# Mutating a minibinder against a bacterial phosphatase

The target, a bacterial 2-hydroxy-3-keto-5-methylthiopentenyl-1-phosphate phosphatase: MLFKQKKALVISDFDGTICPVDVGSEVLRRFTQKSRDDIDREYVKNSLGSREAYRKIAPLMTVNPDCLQAYVLKRSRIDPFFARFYRLAKKKGVDVKIVSDGLDFYIRAIMEKNRLGEIEFFSNAIEFGRNDSLTFCFPQANELCGRCGTCKNKILNDYRLMYEKIIYIGDGHSDICPSRCADLVFAKDVLLRTCEEEGTTPYRPFRNFGEISEYLKKNF

The starting binder, 64 residues long: SLLTAIISTLVEGALKSKKKRKEFKELIGKILYILSGDPEIPRAFVRYLRKEFGKKLKEIYAMD

Structure prediction before any mutation:
């Protein structure tokens, strides 16, 4: 019996992409002691991976889950074209998954608020403890590297051969490695500049998910 | 080629055994991840795998 390979998978970043605001950074700034600047500098200089950055930040955070949820839902909006994009992708038989170096708690809250909770996502996890303490867990870490809390590149490559085409959508530094393994990249910001400089991965700039929907209409 | 013969053996194992199928999928994912430092190498490897084993790969990735 011949099995039919799935036609296409869209893998999208969340912060800065589906959510134009970087919700993860805002959460960390709001709920972390101001003495975390050294950690941010090391992360920006690329000397510190996100997994170790999260581990160093956790003891500096005090957060109540209800306060975190309220903060996130008040301040975050998804791209106004994303829901329509998802429904179109589904109609066209194109699967959609989210990969994020952010936190499951806020991704789930935002997606459920927008009635998009059915979309599978992969992210870091937050666990709340006593006295508004917390720890971070990294169920999507890659032991071969250990740098990122969620290895977007590993997740993409786990699906690589299941689909004829993988489309990656992103905006930031963490999207660079996974984008190199995609068949097509929709890029903005740092990712776009990197794609322009490298010139080896097929890419398109985008401002919102409506432009990506137009691609799906023409090609699927 | 020697590479094709080795991968063919792994592919045949993955078609016959759920355990070997899981190990095969994990191995391919690791190889693609390791190769991802150079943008052209993982694409070339995927094109090669699809050219040589495409039908069997579709079956392996559809089974579970």
């Amino acid at each position: 019996m011949l099995f039919k390979q799935k036609k296409a998978l869209v893998i999208s970043d969340f912060d800065g992409t589906i959510c134009p605001v970087d919700v993860g950074s805002e959460v960390l700034r709001r709920f972390t002691q101001k003495s975390r600047d050294d950690i941010d500098r090391e992360y920006v200089k690329n000397s510190l991976g996100s997994r170790e950055a999260y581990r160093k930040i956790a003891p500096l955070m005090t957060v109540n889950p209800d306060c975190l949820q309220a903060y996130v839902l008040k301040r975050s909006r998804i791209d106004p074209f994303f829901a329509r994009f998802y429904r179109l992708a589904k109609k066209k038989g194109v699967d959609v998954k989210i990969v994020s170096d952010g936190l499951d708690f806020y991704i789930r809250a935002i997606m459920e608020k927008n009635r998009l909770g059915e979309i599978e996502f992969f992210s870091n996890a937050i666990e709340f403890g006593r006295n508004d303490s917390l720890t971070f867990c990294f169920p999507q870490a890659n032991e071969l590297c250990g740098r990122c809390g969620t290895c977007k590149n590993k997740i993409l490559n786990d699906y690589r051969l299941m689909y004829e085409k993988i489309i990656y959508i992103g905006d930031g530094h963490s999207d660079i490695c996974p984008s190199r393994c995609a068949d097509l990249v929709f890029a903005k910001d740092v990712l776009l500049r990197t794609c322009e400089e490298e010139g080896t991965t097929p890419y398109r700039p985008f401002r919102n998910f409506g432009e990506i929907s137009e691609y799906l209409k023409k090609n699927f | 080629s020697l590479l094709t013969a080795i991968i063919s053996t792994l592919v045949e194992g993955a078609l016959k055994s759920k355990k070997k199928r899981k190990e095969f999928k994990e191995l391919i994912g690791k190889i693609l991840y390791i190769l991802s430092g150079d943008p052209e190498i993982p694409r070339a490897f995927v094109r090669y795998l699809r050219k040589e084993f495409g039908k069997k790969l579709k079956e392996i990735y559809a089974m579970d």

The site centers on the target helix bearing Asn153, Asn157, Arg160 and Leu161, together with nearby Leu144, Arg180 and Phe3. The binder meets it with its second helix (including positions 28 to 36) and its third (including 39 to 62). All structures and outcomes here come from computation, not measurement.

Each mutant is compared with the parent sequence, the best design up to that point. Mutations are always in the binder.

## Mutant 1: Glu50 and Leu55

Problem: Binder Arg50 hydrogen-bonds to the backbone of target Tyr163 and Glu164, but lies near the like charge of Arg160. Lys55 has no steady partner. What follows from glutamate in place of Arg50 and leucine in place of Lys55?

Solution: Predicted affinity falls, and no reliable pose emerges. Glutamate cannot donate arginine's hydrogen bonds and may repel target Glu164, though Leu55 could also contribute.

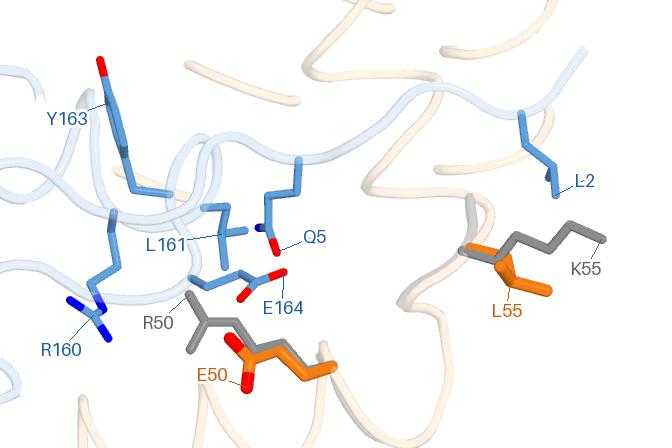
Glu50 and Leu55 laid onto the parent pose near target Arg160, Tyr163 and Glu164, with old side chains gray, new ones orange and target residues blue. These views use one predicted model apiece and draw its polar contacts as dashes; the discussion ignores those that don't recur across predictions.

## Mutant 2: Leu43 and Gln50

Problem: Binder Arg43 hydrogen-bonds to target Thr201 and the Arg180 backbone, while Arg50 bonds to the backbone around Tyr163. How do leucine in place of Arg43 and glutamine in place of Arg50 fare?

Solution: The mutant underperforms in silico, with its placement uncertain. Leucine's side chain cannot hydrogen-bond and glutamine has less reach than arginine, so either may be responsible.

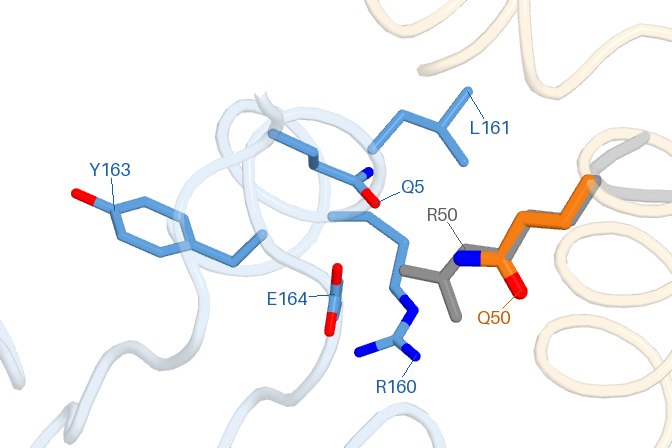
Gln50 laid onto the parent pose near target Arg160, Tyr163 and Glu164.

## Mutant 3: Arg40 and Gln43

Problem: Binder Glu40 only grazes target Thr200, whereas Arg43 bonds to Arg180 and Thr201. What happens with arginine in place of Glu40 and glutamine in place of Arg43?

Solution: The pair is predicted to be tolerated, with little change. Arg40 finds no steady partner, and Gln43 merely brushes target Arg160, Arg180 and Ala182. Arg43's hydrogen bonds appear dispensable, unless Arg40 compensates.

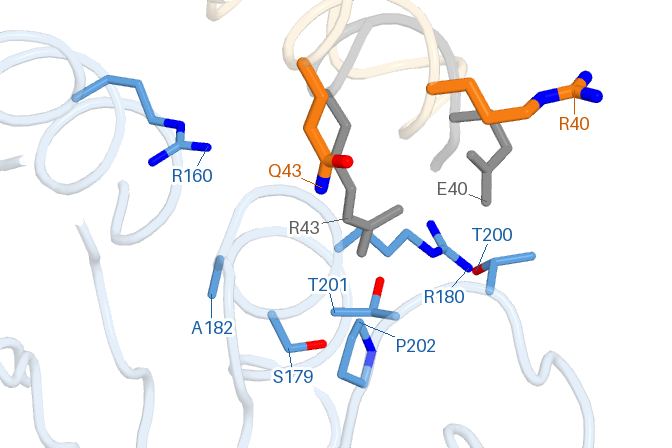
Gln43 and Arg40 near target Arg180, Thr200 and Thr201.

## Mutant 4: Ile32 and Met57

Problem: Binder Leu32 rests against target Asn157 and Arg160, and Leu57 makes no lasting target contact. What is the effect of isoleucine in place of Leu32 and methionine in place of Leu57?

Solution: This mutant is inferior by the score and has no dependable pose. Isoleucine branches closer to the backbone and may fit poorly, though Met57 could instead disturb the binder's fold.

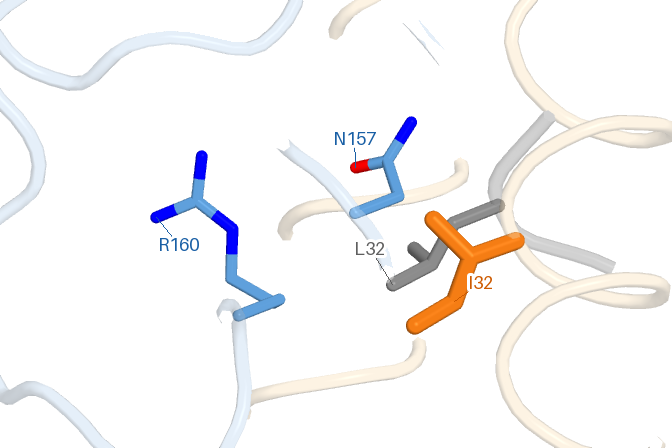
Ile32 beside target Asn157 and Arg160.

## Mutant 5: Asn40 and Met59

Problem: Binder Glu40 skims target Thr200, and Glu59 lies against Phe3. How does the design respond to asparagine in place of Glu40 and methionine in place of Glu59?

Solution: Predicted affinity is about level. Both new residues keep the old contacts, suggesting that neither position needs a negative charge.

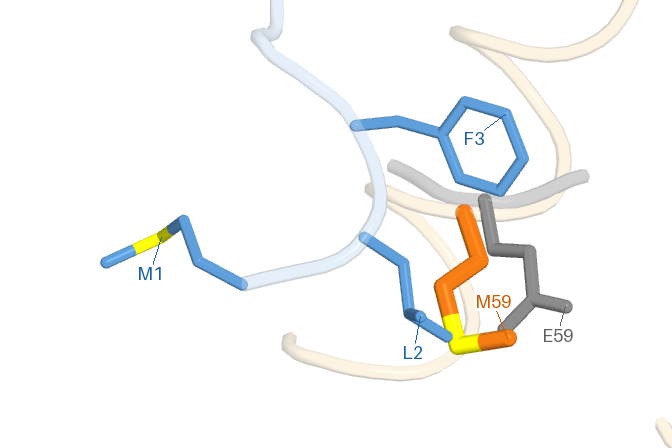
Met59 beside target Met1, Leu2 and Phe3.

## Mutant 6: Lys40 and Lys43

Problem: Binder Glu40 hardly reaches target Thr200, and Arg43 bonds to Arg180 and Thr201. What comes of lysine in place of both Glu40 and Arg43?

Solution: The mutant outperforms in silico and becomes the parent sequence. Lys40 has no steady partner, and Lys43 only brushes target Arg180, Ala182, Thr200 and Thr201. These contacts do not explain the gain, and neither mutation can be credited alone.

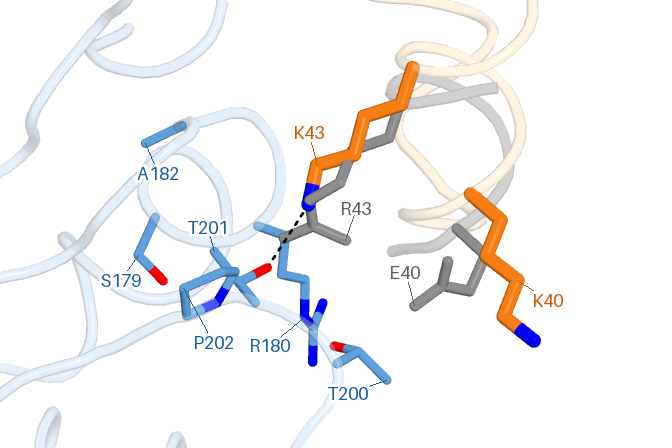
Lys43 and Lys40 near target Arg180, Ala182, Thr200 and Thr201.

## Mutant 7: Gln39 and Val59

Problem: Binder Pro39 sits against target Arg180, and Glu59 against Phe3. How do glutamine in place of Pro39 and valine in place of Glu59 perform?

Solution: Predicted affinity falls steeply, and the pose is unresolved. Position 59 has already accepted methionine, so suspicion leans toward the loss of proline, whose rigid ring may shape the start of the third helix.

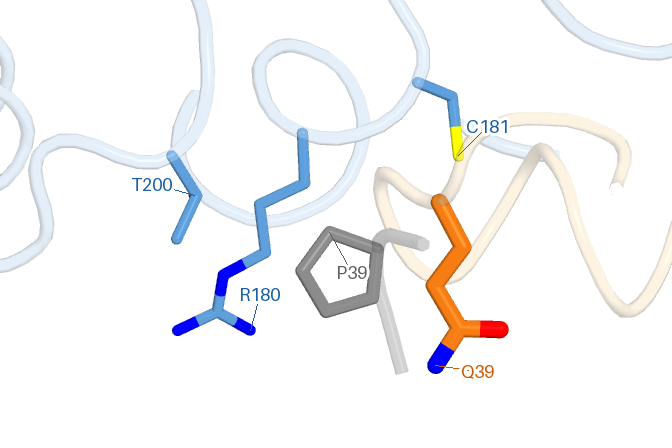
Gln39 laid onto the parent pose near target Arg180, Cys181 and Thr200.

## Mutant 8: Met36 and Asp59

Problem: Binder Ser36 hydrogen-bonds to target Asn153, while Glu59 touches Phe3. What results from methionine in place of Ser36 and aspartate in place of Glu59?

Solution: The pair is predicted to be severely damaging, and no trustworthy pose is found. Methionine removes the hydroxyl and adds bulk, probably a greater disturbance than shortening residue 59.

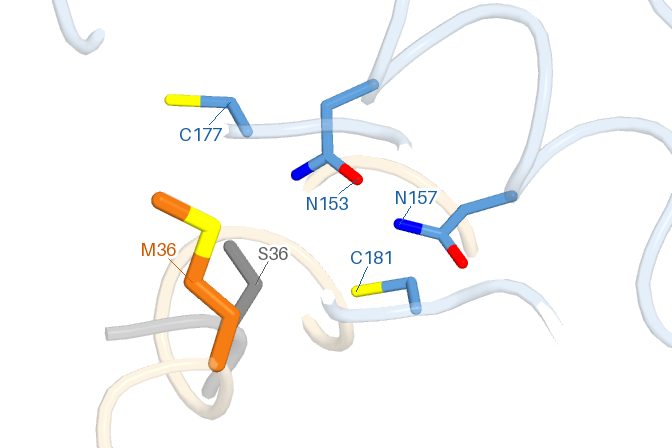
Met36 among target Asn153, Asn157, Cys177 and Cys181.

## Mutant 9: Lys33 and Lys59

Problem: Binder Tyr33 nestles among target Asn142, Leu144, Cys151, Asn153 and Lys154, and Glu59 meets Phe3. What does lysine in place of both Tyr33 and Glu59 do?

Solution: The mutant is far inferior by the score and cannot be placed with confidence. Lys33 plausibly fails to fill the ring's space and brings positive charge near target Lys154, although Lys59 may share the blame.

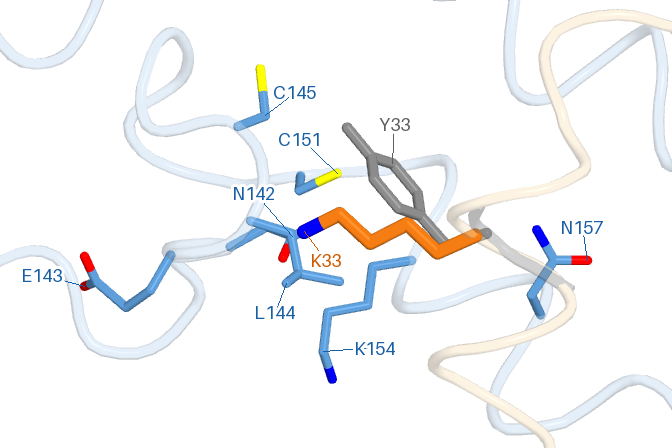
Lys33 laid onto the parent pose near target Asn142, Leu144, Cys151 and Lys154.

## Mutant 10: Phe32 and Lys59

Problem: Binder Leu32 contacts target Asn157 and Arg160, and Glu59 contacts Phe3. How do phenylalanine in place of Leu32 and lysine in place of Glu59 compare with the parent sequence?

Solution: They underperform in silico. Phe32 keeps leucine's partners and adds target Leu161, Lys59 still meets Phe3, and binder Arg50 is no longer close to the like-charged Arg160. These seemingly helpful shifts leave the loss unexplained.

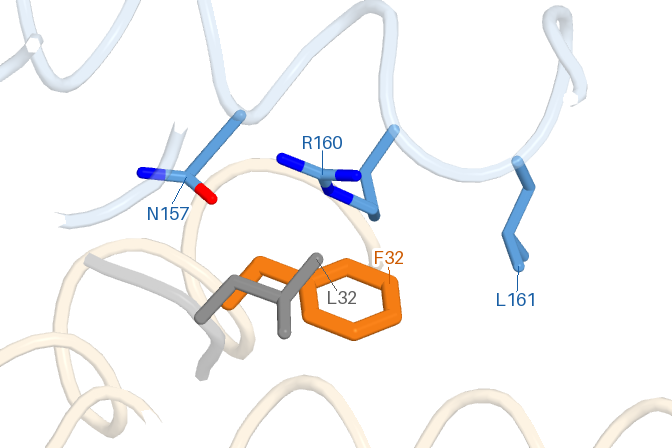
Phe32 against target Asn157, Arg160 and Leu161.

## Mutant 11: Ala29 and His42

Problem: Binder Gly29 lightly touches target Asn157 and Asp158, and Pro42 just reaches Cys181. What happens with alanine in place of Gly29 and histidine in place of Pro42?

Solution: Predicted affinity rises sharply, making this the new parent sequence. Ala29 settles against target Asp158, while His42 hydrogen-bonds to Asn157 and lies against Arg160 and Cys181. Binder Leu32 also gains target Leu161, and Arg50 bonds to the Arg160 backbone. Both mutations probably fill gaps and may steady their helices, but their shares cannot be separated.

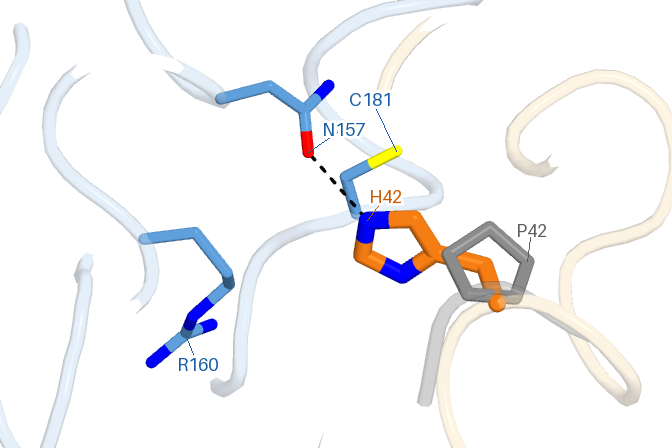
His42 with target Asn157, Arg160 and Cys181.

## Mutant 12: Asn32 and Phe59

Problem: Binder Leu32 now spans target Asn157, Arg160 and Leu161, while Glu59 remains on Phe3. What follows from asparagine in place of Leu32 and phenylalanine in place of Glu59?

Solution: The mutant underperforms by a wide margin in silico. Phe59 retains target Phe3, but Asn32 holds only Asn157. Lost nonpolar packing at position 32 is the likelier cause.

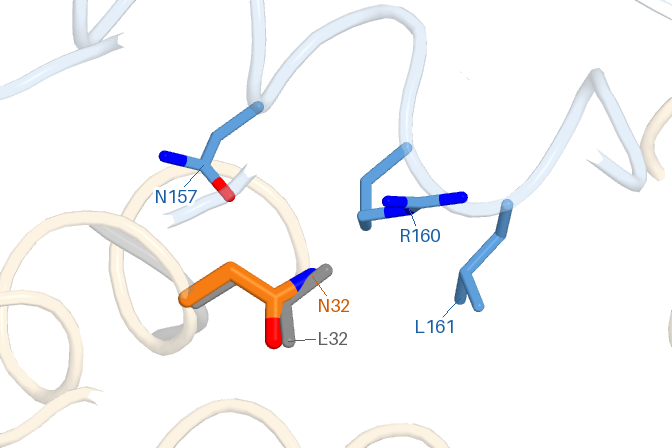
Asn32 near target Asn157, Arg160 and Leu161.

## Mutant 13: His29 and Ile36

Problem: Binder Ala29 abuts target Asp158, and Ser36 bonds to Asn153. How do histidine in place of Ala29 and isoleucine in place of Ser36 fare?

Solution: They are predicted to be highly damaging. His29 hydrogen-bonds to target Asp158, and Ile36 trades serine's bond for packing against Asn153 and Cys181. Binder Leu49 and Arg50 gain contacts, but Ile28 loses target Leu161 and Tyr33 loses Lys154. The added bulk may displace the second helix.

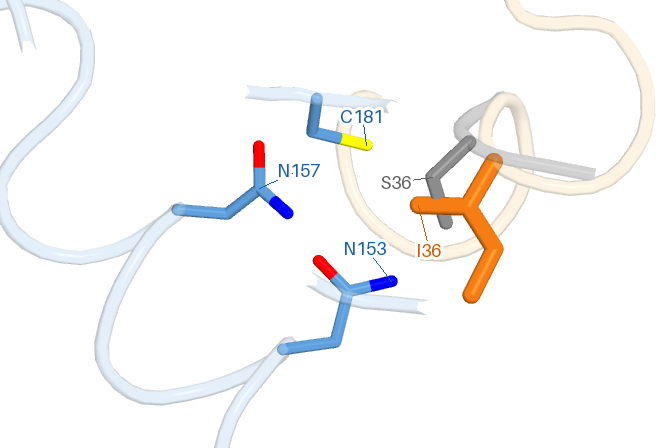
Ile36 beside target Asn153, Asn157 and Cys181.

## Mutant 14: Ser43 and Ala61

Problem: In the current parent sequence, Lys43 bonds to the backbone of target Arg180, and Tyr61 covers Leu161 and Met162. What is the effect of serine in place of Lys43 and alanine in place of Tyr61?

Solution: Predicted affinity falls a long way. Neither short side chain keeps a steady target contact, and binder Arg50 loses its bond to target Arg160. Uncovering the hydrophobic patch may be costly, but so may shortening residue 43.

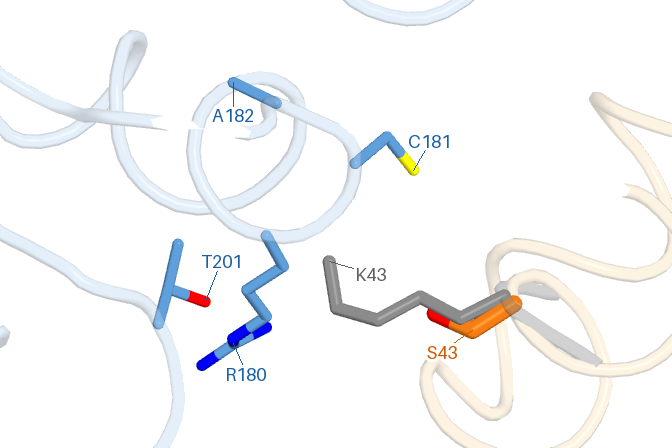
Ser43 near target Arg180, Ala182 and Thr201.

## Mutant 15: Leu34 and Val59

Problem: Binder Ile34 leans on target Leu144, and Glu59 on Phe3. What comes of leucine in place of Ile34 and valine in place of Glu59?

Solution: The mutant is comparable by the score, so the parent sequence stays. Both contacts persist. Since valine is accepted here, Gln39 looks more clearly responsible for the result of mutant 7.

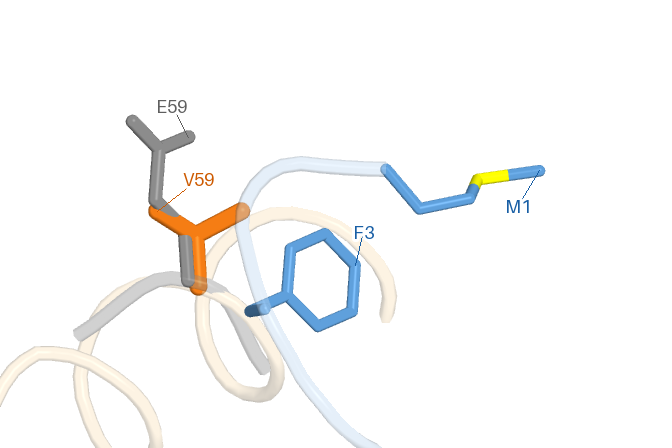
Val59 beside target Met1 and Phe3.

## Mutant 16: Gln32 and Asn59

Problem: Binder Leu32 lies across target Asn157, Arg160 and Leu161, and Glu59 touches Phe3. How do glutamine in place of Leu32 and asparagine in place of Glu59 perform?

Solution: The result is greatly inferior by the score. Asn59 keeps target Phe3. Gln32 bonds to the Asn157 backbone and still touches Arg160, but gives up Leu161. Binder Ile28, Ala29 and Tyr33 lose target Leu161, Asp158 and Asn153, respectively. Leucine's shape and nonpolar surface seem to help seat the whole helix.

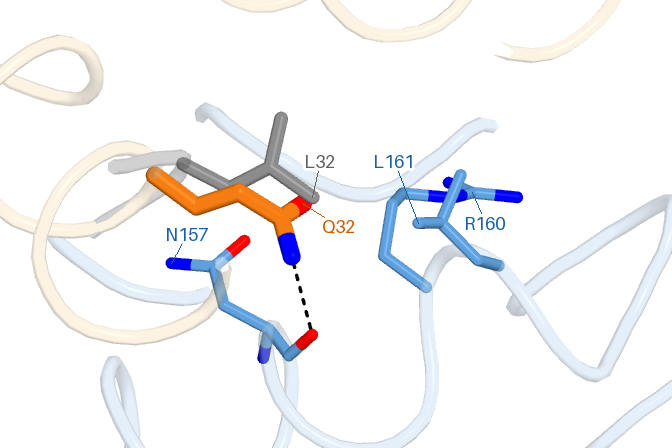
Gln32 near target Asn157, Arg160 and Leu161.

## Mutant 17: Lys29 and Val43

Problem: Binder Ala29 meets target Asp158, and Lys43 bonds to the Arg180 backbone. What results from lysine in place of Ala29 and valine in place of Lys43?

Solution: Predicted affinity falls markedly, even though binder Arg50 gains packing and Lys58 a salt bridge with target Glu164. Lys29 touches Asp158 without forming a salt bridge, and Val43 has no steady partner. Crowding at 29, lost reach at 43, or both may be responsible.

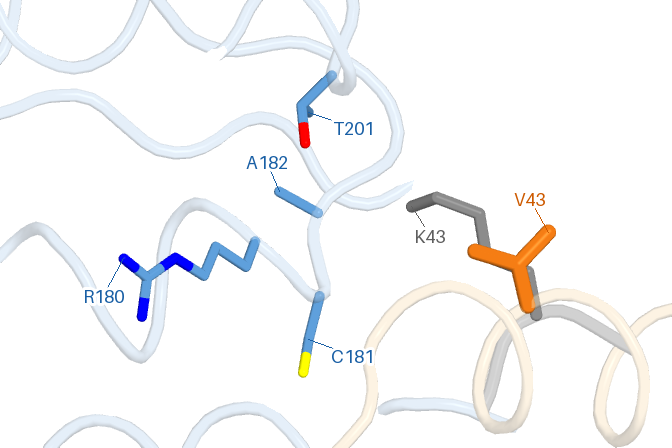
Val43 near target Arg180, Ala182 and Thr201.

## Mutant 18: Phe33 and Tyr42

Problem: Besides its packing, binder Tyr33 now hydrogen-bonds to target Asn142, and His42 bonds to Asn157. What happens with phenylalanine in place of Tyr33 and tyrosine in place of His42?

Solution: The pair is predicted to be tolerated, with no clear gain, and is not kept. Phe33 loses the hydrogen bond and target Lys154 but retains its other packing. Tyr42 preserves histidine's contacts, while binder Leu32 loses target Leu161. The ring at 33 appears more important than its hydroxyl.

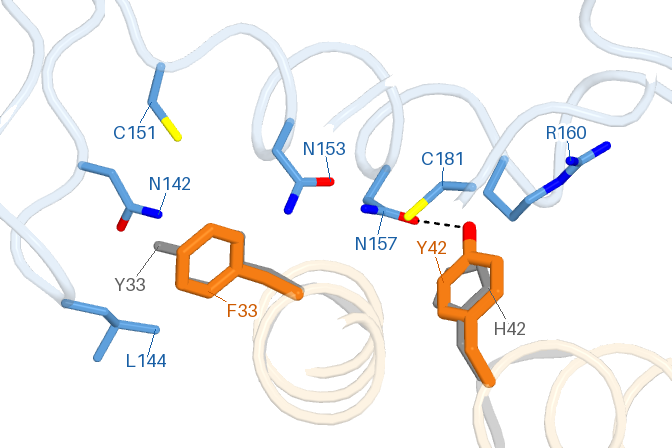
Phe33 and Tyr42 among target Asn142, Leu144, Asn153, Asn157 and Arg160.

## The resulting design

Mutant 11 is the best overall, far superior to the start by the score and with a confidently predicted interface. It carries alanine in place of Gly29, lysine in place of Glu40, histidine in place of Pro42 and lysine in place of Arg43.

Its sequence: SLLTAIISTLVEGALKSKKKRKEFKELIAKILYILSGDPKIHKAFVRYLRKEFGKKLKEIYAMD

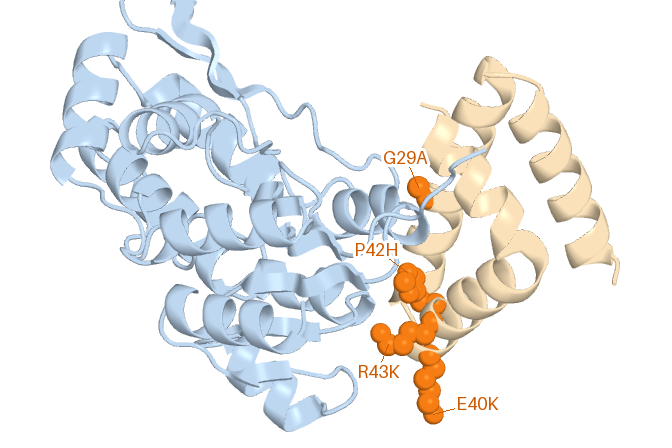
The final complex, with the target pale blue, the binder pale orange and the side chains that differ from the start as orange spheres.

## What the target wants from a binder

Because the mutations come in pairs, preferences at single positions are inferences. On the binder's second helix, the predictions favor alanine at 29 against target Asp158, leucine at 32 across Asn157, Arg160 and Leu161, an aromatic ring at 33 beside Leu144 and Cys151, and serine at 36 bonding to Asn153.

On the third helix, they favor proline at 39, a hydrogen-bonding ring at 42 facing target Asn157, and a long polar side chain at 43 near Arg180, best as lysine paired with Lys40. They also favor keeping Arg50 for its bonds to the target backbone and Tyr61 over target Leu161 and Met162. Binder positions 40 and 59 look permissive, and 34 accepts leucine or isoleucine.

The predictions disfavor bulk at 29 or 36, polar or differently shaped residues at 32, lysine at 33, and short or nonpolar side chains at 43. An extra hydrogen bond or salt bridge is not expected to make up for a poorer fit along the target's central helix.